# Mutations of a minibinder against a bacterial DUF47 family protein

The binder, a 93-residue minibinder, covered a helical surface of a bacterial DUF47 family protein, where phenylalanine and leucine side chains lay among charged and polar ones. All structures and binding effects described here came from computational prediction, not from laboratory measurement.

Target sequence: MFKLLFKKERQVQELIFGYLDNLKKTQEHFEQAMDCYFDFGLGENCDFLIAQTHKFESRADDIRNDIVEMMYSKVLIPESRGDIFRLLESIDLIPNHFEAVLFMVQSQKIKIPDFIVPSIREFMRVSLECCDLVIRQVDAYFNKTEDIKALVSTIDSHESRCDHMEREIVSKIFDADMDPFEKMQLKELVAQMGEIADQADRVSRSVYIINIKRRV

Starting binder sequence: MLRQIDGQLKLAEESIDDPDDEEDKKALFKFMQSMYKMIENLLKDISNSDDDDEDSEEKKKRLKKELKRLKKLMKKMEKLLDEDDDDDDDDDD

Here is the predicted structure of the unmutated complex.
């Protein structure tokens, strides 16, 4: 019985690590696609990086489906399945926000003025640090290696910084002498980018709650 | 700029080692060619500038290093593309 539980737990852990690895690759390609877009605009390099972002998101989603199938067809821990399933759904929204941002820049061909680029770049950097911390937190939960509560506090602090940065960027946009339609496009883009850190914070809180349940 | 080029090269290196189909390999090689042209244009812009100071020479040095690194990746990718197209079926008499 204990050998069977260790084998099934190890199988779930392996799928979780594969899932997190593909999420990290999705994030890395998203970052490079946006940096390419900021520096060079849309083009062959940016299009490649966007396509790579989608490729790794699709791989992560396939692995998520494998985890769900294993938990409902092969694993004998019914009380925890719902919590893990909801956690995986919540994590999956992070790369969905990456793709929503990329779709917005591609479809609307948004022009980002030079004066705002440094602010947007820093905003993205802090937002993606939130995602790095969430990936680390989820890994730590399954490996039982770190203080989950401490990571919640750090992620919350980063998300609060992101909220402040978003408001400052929007203020700069509306103070500028620009076409009102372009102001609204940029505001919408920045708002969509803000969902990345917001979703990371939601995932972090979910991990914390599940961790508390398991300790009891 | 230079940090971004390094980041893109790292992703290209990782993509070579990942199992891909023929279409993905061709897309990756096209990406490398586009990067090569981008680096050449940056070097040309620095050479056409009258700023022959220490910062310009350091930028040239870093870009040439990245170009050498990219040439290695492109050569490796060309071998992988040739292996997929390796049809030595010359027994048609």

Each variant was made from the best design so far, called the baseline, and compared with it. Mutations were carried forward only where stated.

## p.Ser34Ala

Binder Ser34, in helix 2, hydrogen-bonded to target Asn45. The p.Ser34Ala mutation left predicted binding about the same. Alanine only grazed target Glu44 and Asn45, but binder Gln8 gained a hydrogen bond to Asn45, which may have compensated.

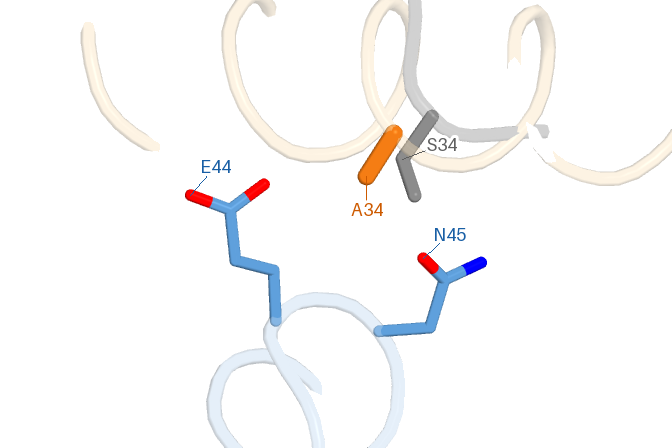
The p.Ser34Ala site with target Glu44 and Asn45, showing the old side chain in gray, the new in orange and target residues in blue. These views use one predicted model apiece and draw its polar contacts as dashes; the text counts only contacts that most of the models share.

## p.Lys37Arg and p.Met38Gln

In binder helix 2, Lys37 had no lasting contact, and Met38 rested against target Phe40. With p.Lys37Arg and p.Met38Gln in place, the target was predicted to be engaged better, and both joined the baseline. Arg37 formed a salt bridge with target Glu44, which also gained a hydrogen bond from binder Ser34, while Gln38 stayed against target Phe40. The polar links plausibly helped, but neither mutation was tested alone.

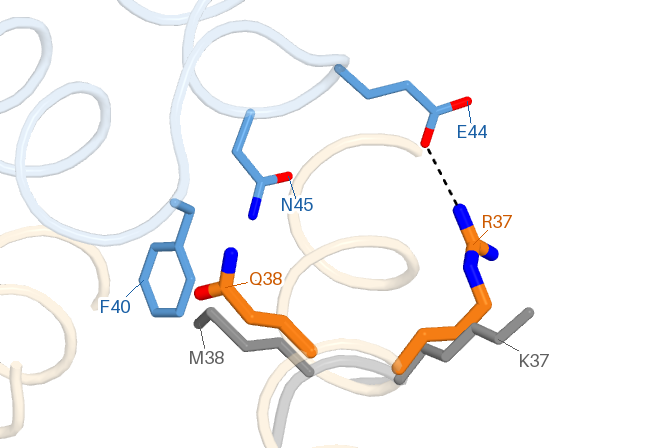
The p.Lys37Arg and p.Met38Gln sites with target Phe40, Glu44 and Asn45.

## p.Pro19Tyr

Binder Pro19, in the loop after helix 1, made no consistent target contact. In the p.Pro19Tyr variant, the modelled interaction was strengthened, and this became the baseline. Tyrosine lay against target Phe48, Gln52 and Phe56 and hydrogen-bonded to His29. An aromatic ring with a polar tip suited this mixed patch, apparently outweighing the salt bridges lost by binder Asp18 and Asp20.

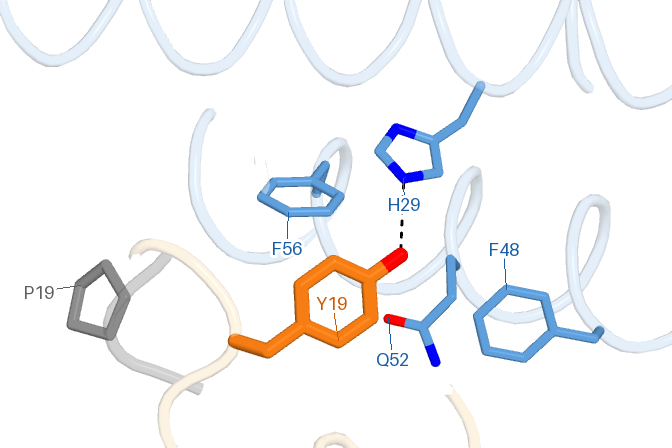
The p.Pro19Tyr site with target His29, Phe48, Gln52 and Phe56, the old binder overlaid on the new pose.

## p.Asp24Glu

Binder Asp24, in helix 2, lay against target Lys55 in a salt bridge. Although conservative, p.Asp24Glu greatly impaired predicted binding. Glutamate kept the bridge, but binder Tyr19 switched its hydrogen bond from target His29 to Gln52. The longer side chain may have displaced the neighboring loop.

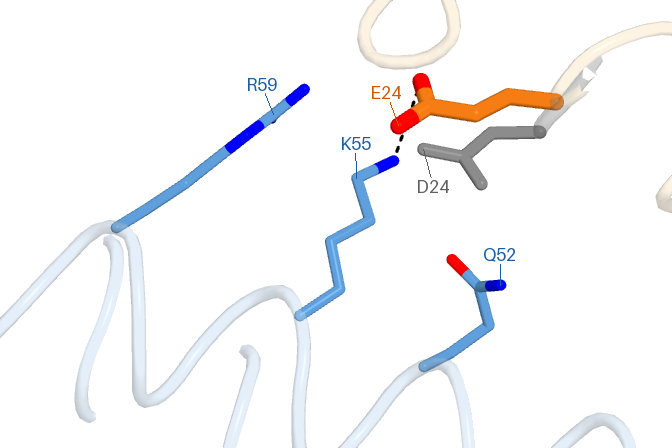
The p.Asp24Glu site with target Gln52, Lys55 and Arg59.

## p.Asp86Gly

Binder Asp86, in helix 3, lay away from the interface. With p.Asp86Gly in place, predicted engagement roughly matched the baseline. Glycine made no contact either, which probably explained the tolerance.

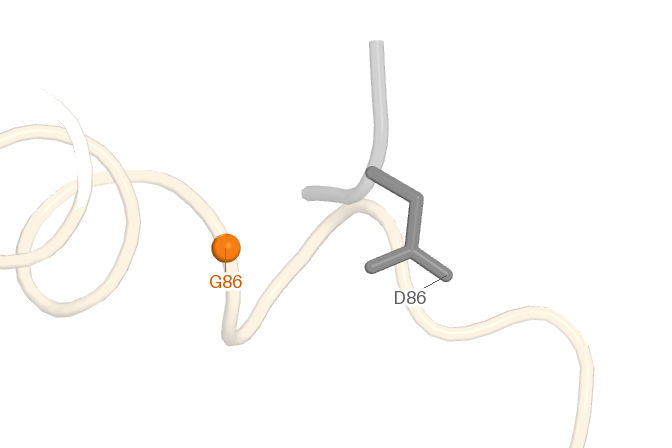
The p.Asp86Gly site, the old binder overlaid on the new pose, with no target residue near enough to draw.

## p.Met1Trp

Met1, at the binder's amino terminus, rested on target Phe40. In the p.Met1Trp variant, the computed interaction was greatly weakened. Tryptophan still touched that phenylalanine, and the contacts did not explain the loss.

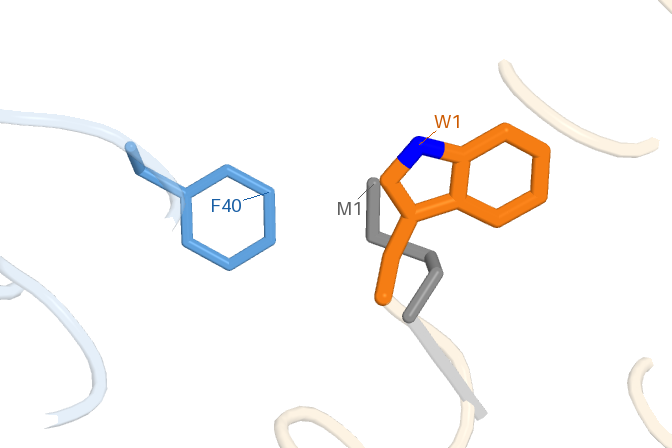
The p.Met1Trp site with target Phe40.

## p.Asp24Tyr

The p.Asp24Tyr mutation replaced the binder aspartate paired with target Lys55. It severely impaired predicted binding. Tyrosine leaned on target Gln52 instead, and binder Asp18 lost contacts with target Lys25, Phe56 and Arg59. As with glutamate, a larger side chain seemed to disturb its surroundings.

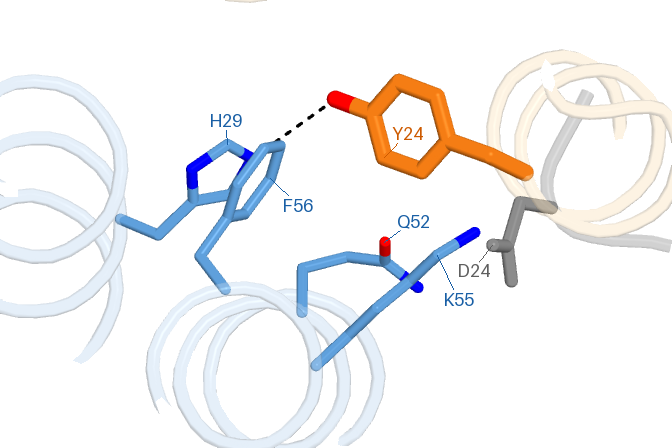
The p.Asp24Tyr site with target His29, Gln52, Lys55 and Phe56.

## p.Tyr19Thr

Binder Tyr19 reached from its loop to target His29, Phe48, Gln52 and Phe56. With p.Tyr19Thr in place, the target was predicted to be engaged less well than by the baseline. Threonine held none of these contacts, probably because it was too short to span the patch.

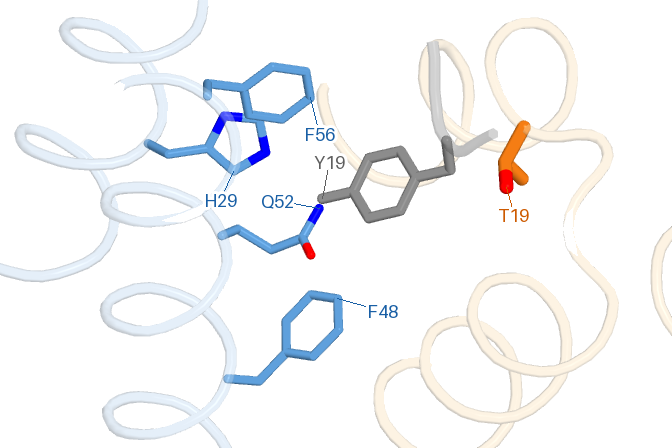
The p.Tyr19Thr site with target His29, Phe48, Gln52 and Phe56.

## p.Gln8Asn and p.Leu11His

In binder helix 1, Gln8 shared a backbone hydrogen bond with target Gln32, and Leu11 nestled against target Glu28, His29 and Gln32. In the variant combining p.Gln8Asn and p.Leu11His, the predicted interaction was greatly weakened. No reliable bound arrangement emerged, so new contacts could not be assigned. Polar histidine may have fitted the leucine site poorly, although either mutation could have been responsible.

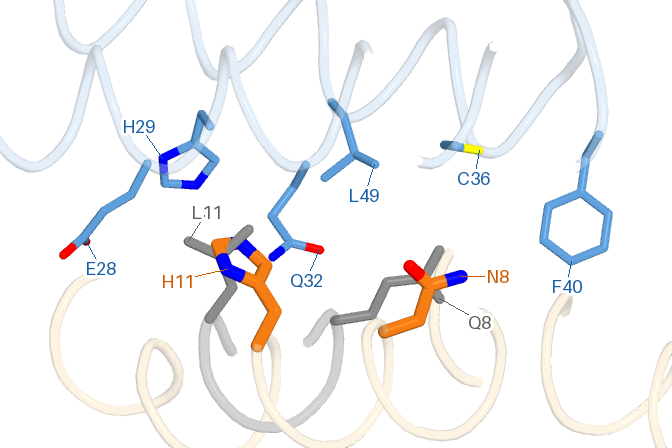
The p.Gln8Asn and p.Leu11His sites with target residues including Glu28, His29 and Gln32.

## p.Asp24Asn

The p.Asp24Asn mutation removed the charge that binder Asp24 offered to target Lys55. It did not appreciably move predicted binding. Asparagine stayed against the lysine, with a hydrogen bond replacing the salt bridge. Alongside the glutamate and tyrosine variants, this suggested that a short polar side chain mattered more here than charge.

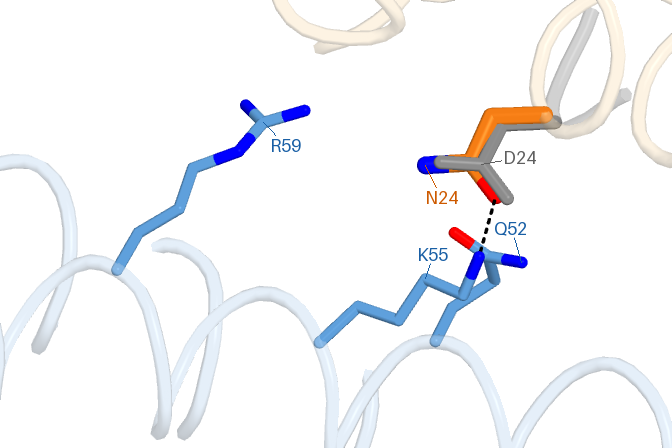
The p.Asp24Asn site with target Gln52, Lys55 and Arg59.

## p.Leu11Arg

Binder Leu11 presented a nonpolar surface to target Glu28, His29 and Gln32. With p.Leu11Arg in place, predicted engagement was far worse, and the binder could not be placed with confidence. Despite the nearby target glutamate, the site appeared to prefer compact hydrophobic packing to a long, positive side chain.

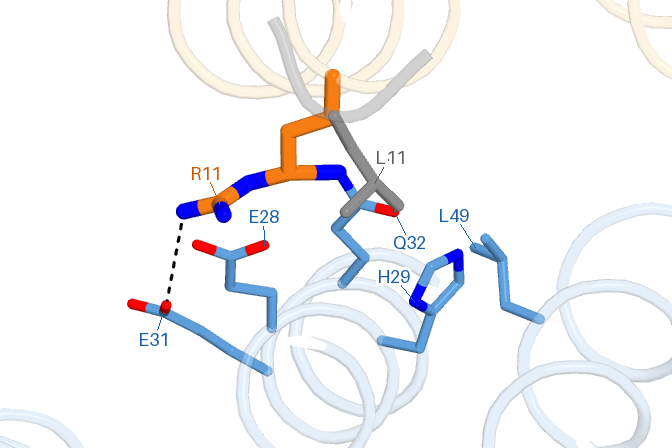
The p.Leu11Arg site with target residues including Glu28, His29 and Gln32.

## p.Ala27Trp

Binder Ala27, in helix 2, touched target Phe48. In the p.Ala27Trp variant, the modelled interaction was much weaker. Tryptophan met the same residue and gained no other partner. Crowding was possible, but the contacts gave no clear cause.

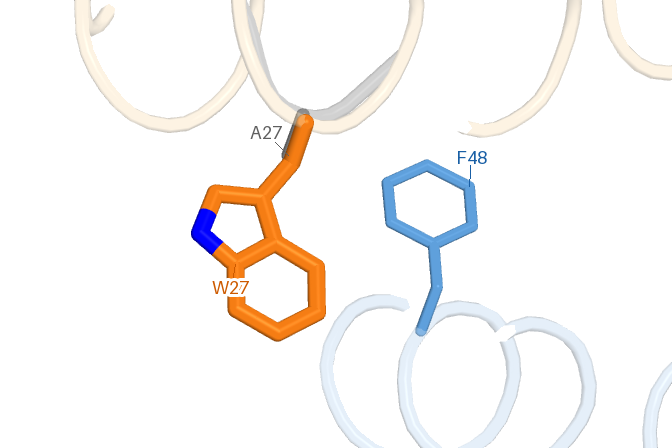
The p.Ala27Trp site with target Phe48.

## p.Asp21Tyr

Binder Asp21, in the loop, formed a salt bridge with target Lys55. The p.Asp21Tyr mutation made little difference to predicted binding. Tyrosine found no stable partner, so the bridge seemed dispensable, perhaps because binder Asp24 also held that lysine.

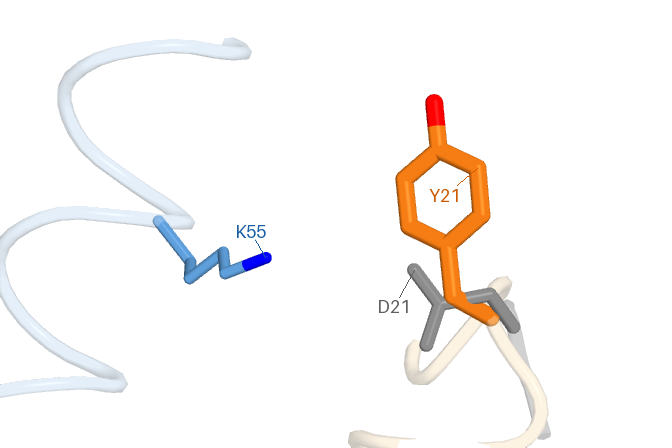
The p.Asp21Tyr site with target Lys55.

## p.Leu11Gly and p.Phe31Leu

Binder Leu11 contacted target Glu28, His29 and Gln32, while binder Phe31, in helix 2, covered target Asn45, Phe48 and Leu49. With p.Leu11Gly and p.Phe31Leu in place, computed engagement fell far below the baseline. Gly11 merely brushed target Gln32, and Leu31 touched target Glu44, Asn45 and Phe48 but missed Leu49. Reduced hydrophobic packing and a more flexible helix 1 were plausible causes, but the two mutations' effects could not be separated.

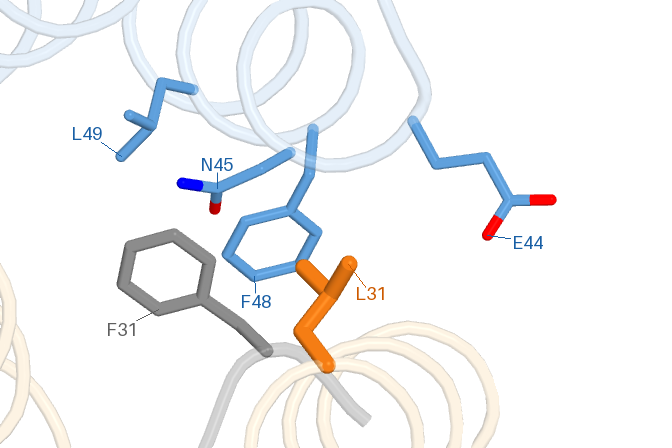
The p.Phe31Leu site with target Glu44, Asn45, Phe48 and Leu49.

## p.Tyr19Asn and p.Gln38His

Binder Tyr19 occupied the patch around target Phe48 and Phe56, whereas binder Gln38 only skimmed target Asn45 in this baseline. In the variant carrying p.Tyr19Asn and p.Gln38His, the predicted interaction was sharply weakened. Asn19 hydrogen-bonded to target Gln52 and Lys55, and His38 lay against target Phe40. A cost from losing the tyrosine ring would agree with p.Tyr19Thr, although histidine may also have contributed.

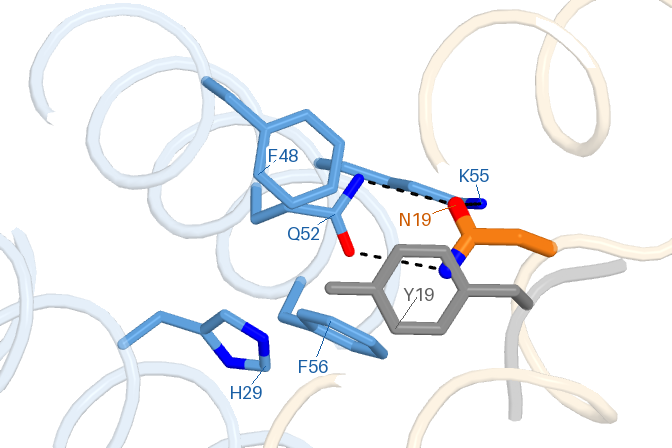
The p.Tyr19Asn site with target His29, Phe48, Gln52, Lys55 and Phe56.

## p.Gln4Thr

Binder Gln4, in helix 1, rested against target Phe40. The p.Gln4Thr mutation improved predicted binding and entered the baseline. Threonine sat against target Asp35 and hydrogen-bonded to Asp39. Binder Met1 gained a backbone hydrogen bond to target Asp39, and binder Ile5 met target Phe40. Farther off, binder Asp24 added a salt bridge to target Arg59, while binder Ala27 left target Phe48. The short hydroxyl side chain may have let this end of the helix settle closer to the acidic patch.

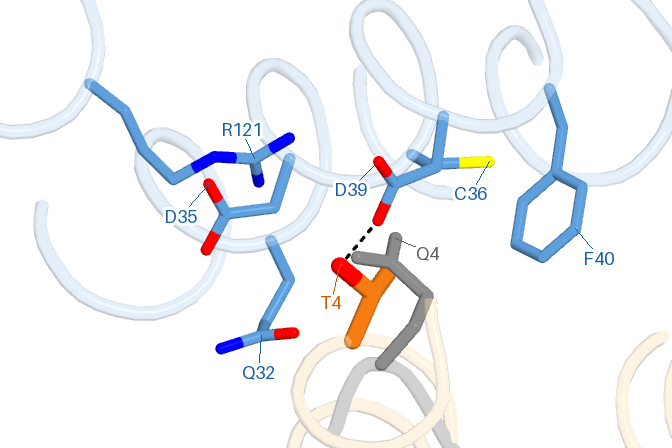
The p.Gln4Thr site with target residues including Asp35, Asp39 and Phe40.

## p.Lys30Gln

Binder Lys30, in helix 2, had initially paired with target Glu44 but had no persistent contact in this baseline. With p.Lys30Gln in place, the target was predicted to be engaged about equally well. Glutamine also lacked a partner, suggesting that the position contributed little.

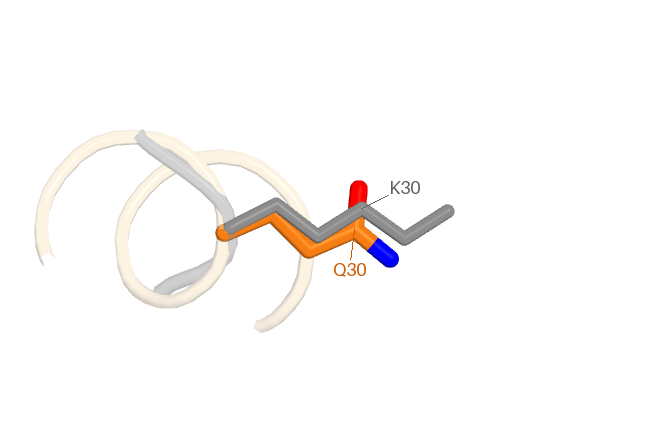
The p.Lys30Gln site, with no target residue near enough to draw.

## p.Phe31Pro

Binder Phe31 lay across target Asn45, Phe48 and Leu49. In the p.Phe31Pro variant, the modelled interaction was severely weakened. Proline kept the first two contacts but lost Leu49. It offered less packing surface and, lacking a backbone amide hydrogen, may also have distorted helix 2.

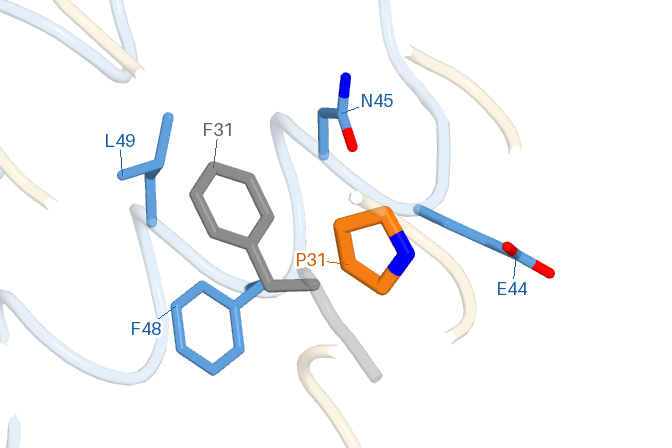
The p.Phe31Pro site with target Glu44, Asn45, Phe48 and Leu49.

## The final design and the target's preferences

The best design combined p.Gln4Thr, p.Pro19Tyr, p.Lys37Arg and p.Met38Gln. It was predicted to bind far better than the starting binder, through a confidently modelled interface.

Final binder sequence: MLRTIDGQLKLAEESIDDYDDEEDKKALFKFMQSMYRQIENLLKDISNSDDDDEDSEEKKKRLKKELKRLKKLMKKMEKLLDEDDDDDDDDDD

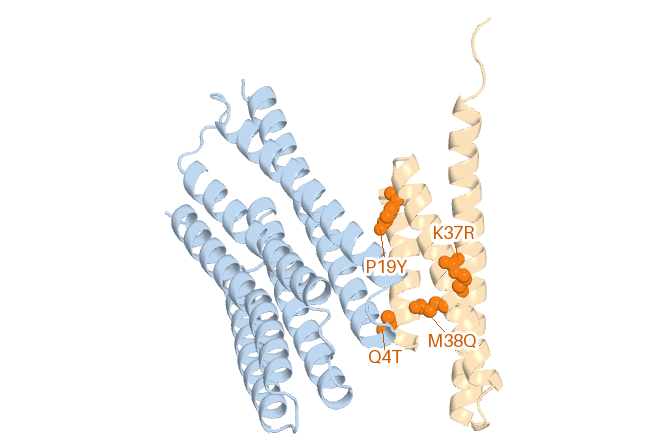
The final complex, with the target pale blue, the binder pale orange and side chains that differ from the start as orange spheres.

The predictions favored three main packing residues on the binder: tyrosine at 19 against target His29, Phe48, Gln52 and Phe56; leucine at 11 against target Glu28, His29 and Gln32; and phenylalanine at 31 against target Asn45, Phe48 and Leu49. Evidence for the last was less direct, resting on a proline and a double mutation.

Around these, they favored short polar binder residues: threonine at 4 facing target Asp39, and aspartate or asparagine at 24 facing target Lys55. Binder Arg37 and Gln38, facing target Glu44 and Phe40, were favored as a pair. Binder positions 21, 30, 34 and 86 each tolerated the one replacement tried. The predictions disfavored tryptophan at 1 or 27, larger side chains at 24, arginine at 11, small polar residues at 19 and proline at 31.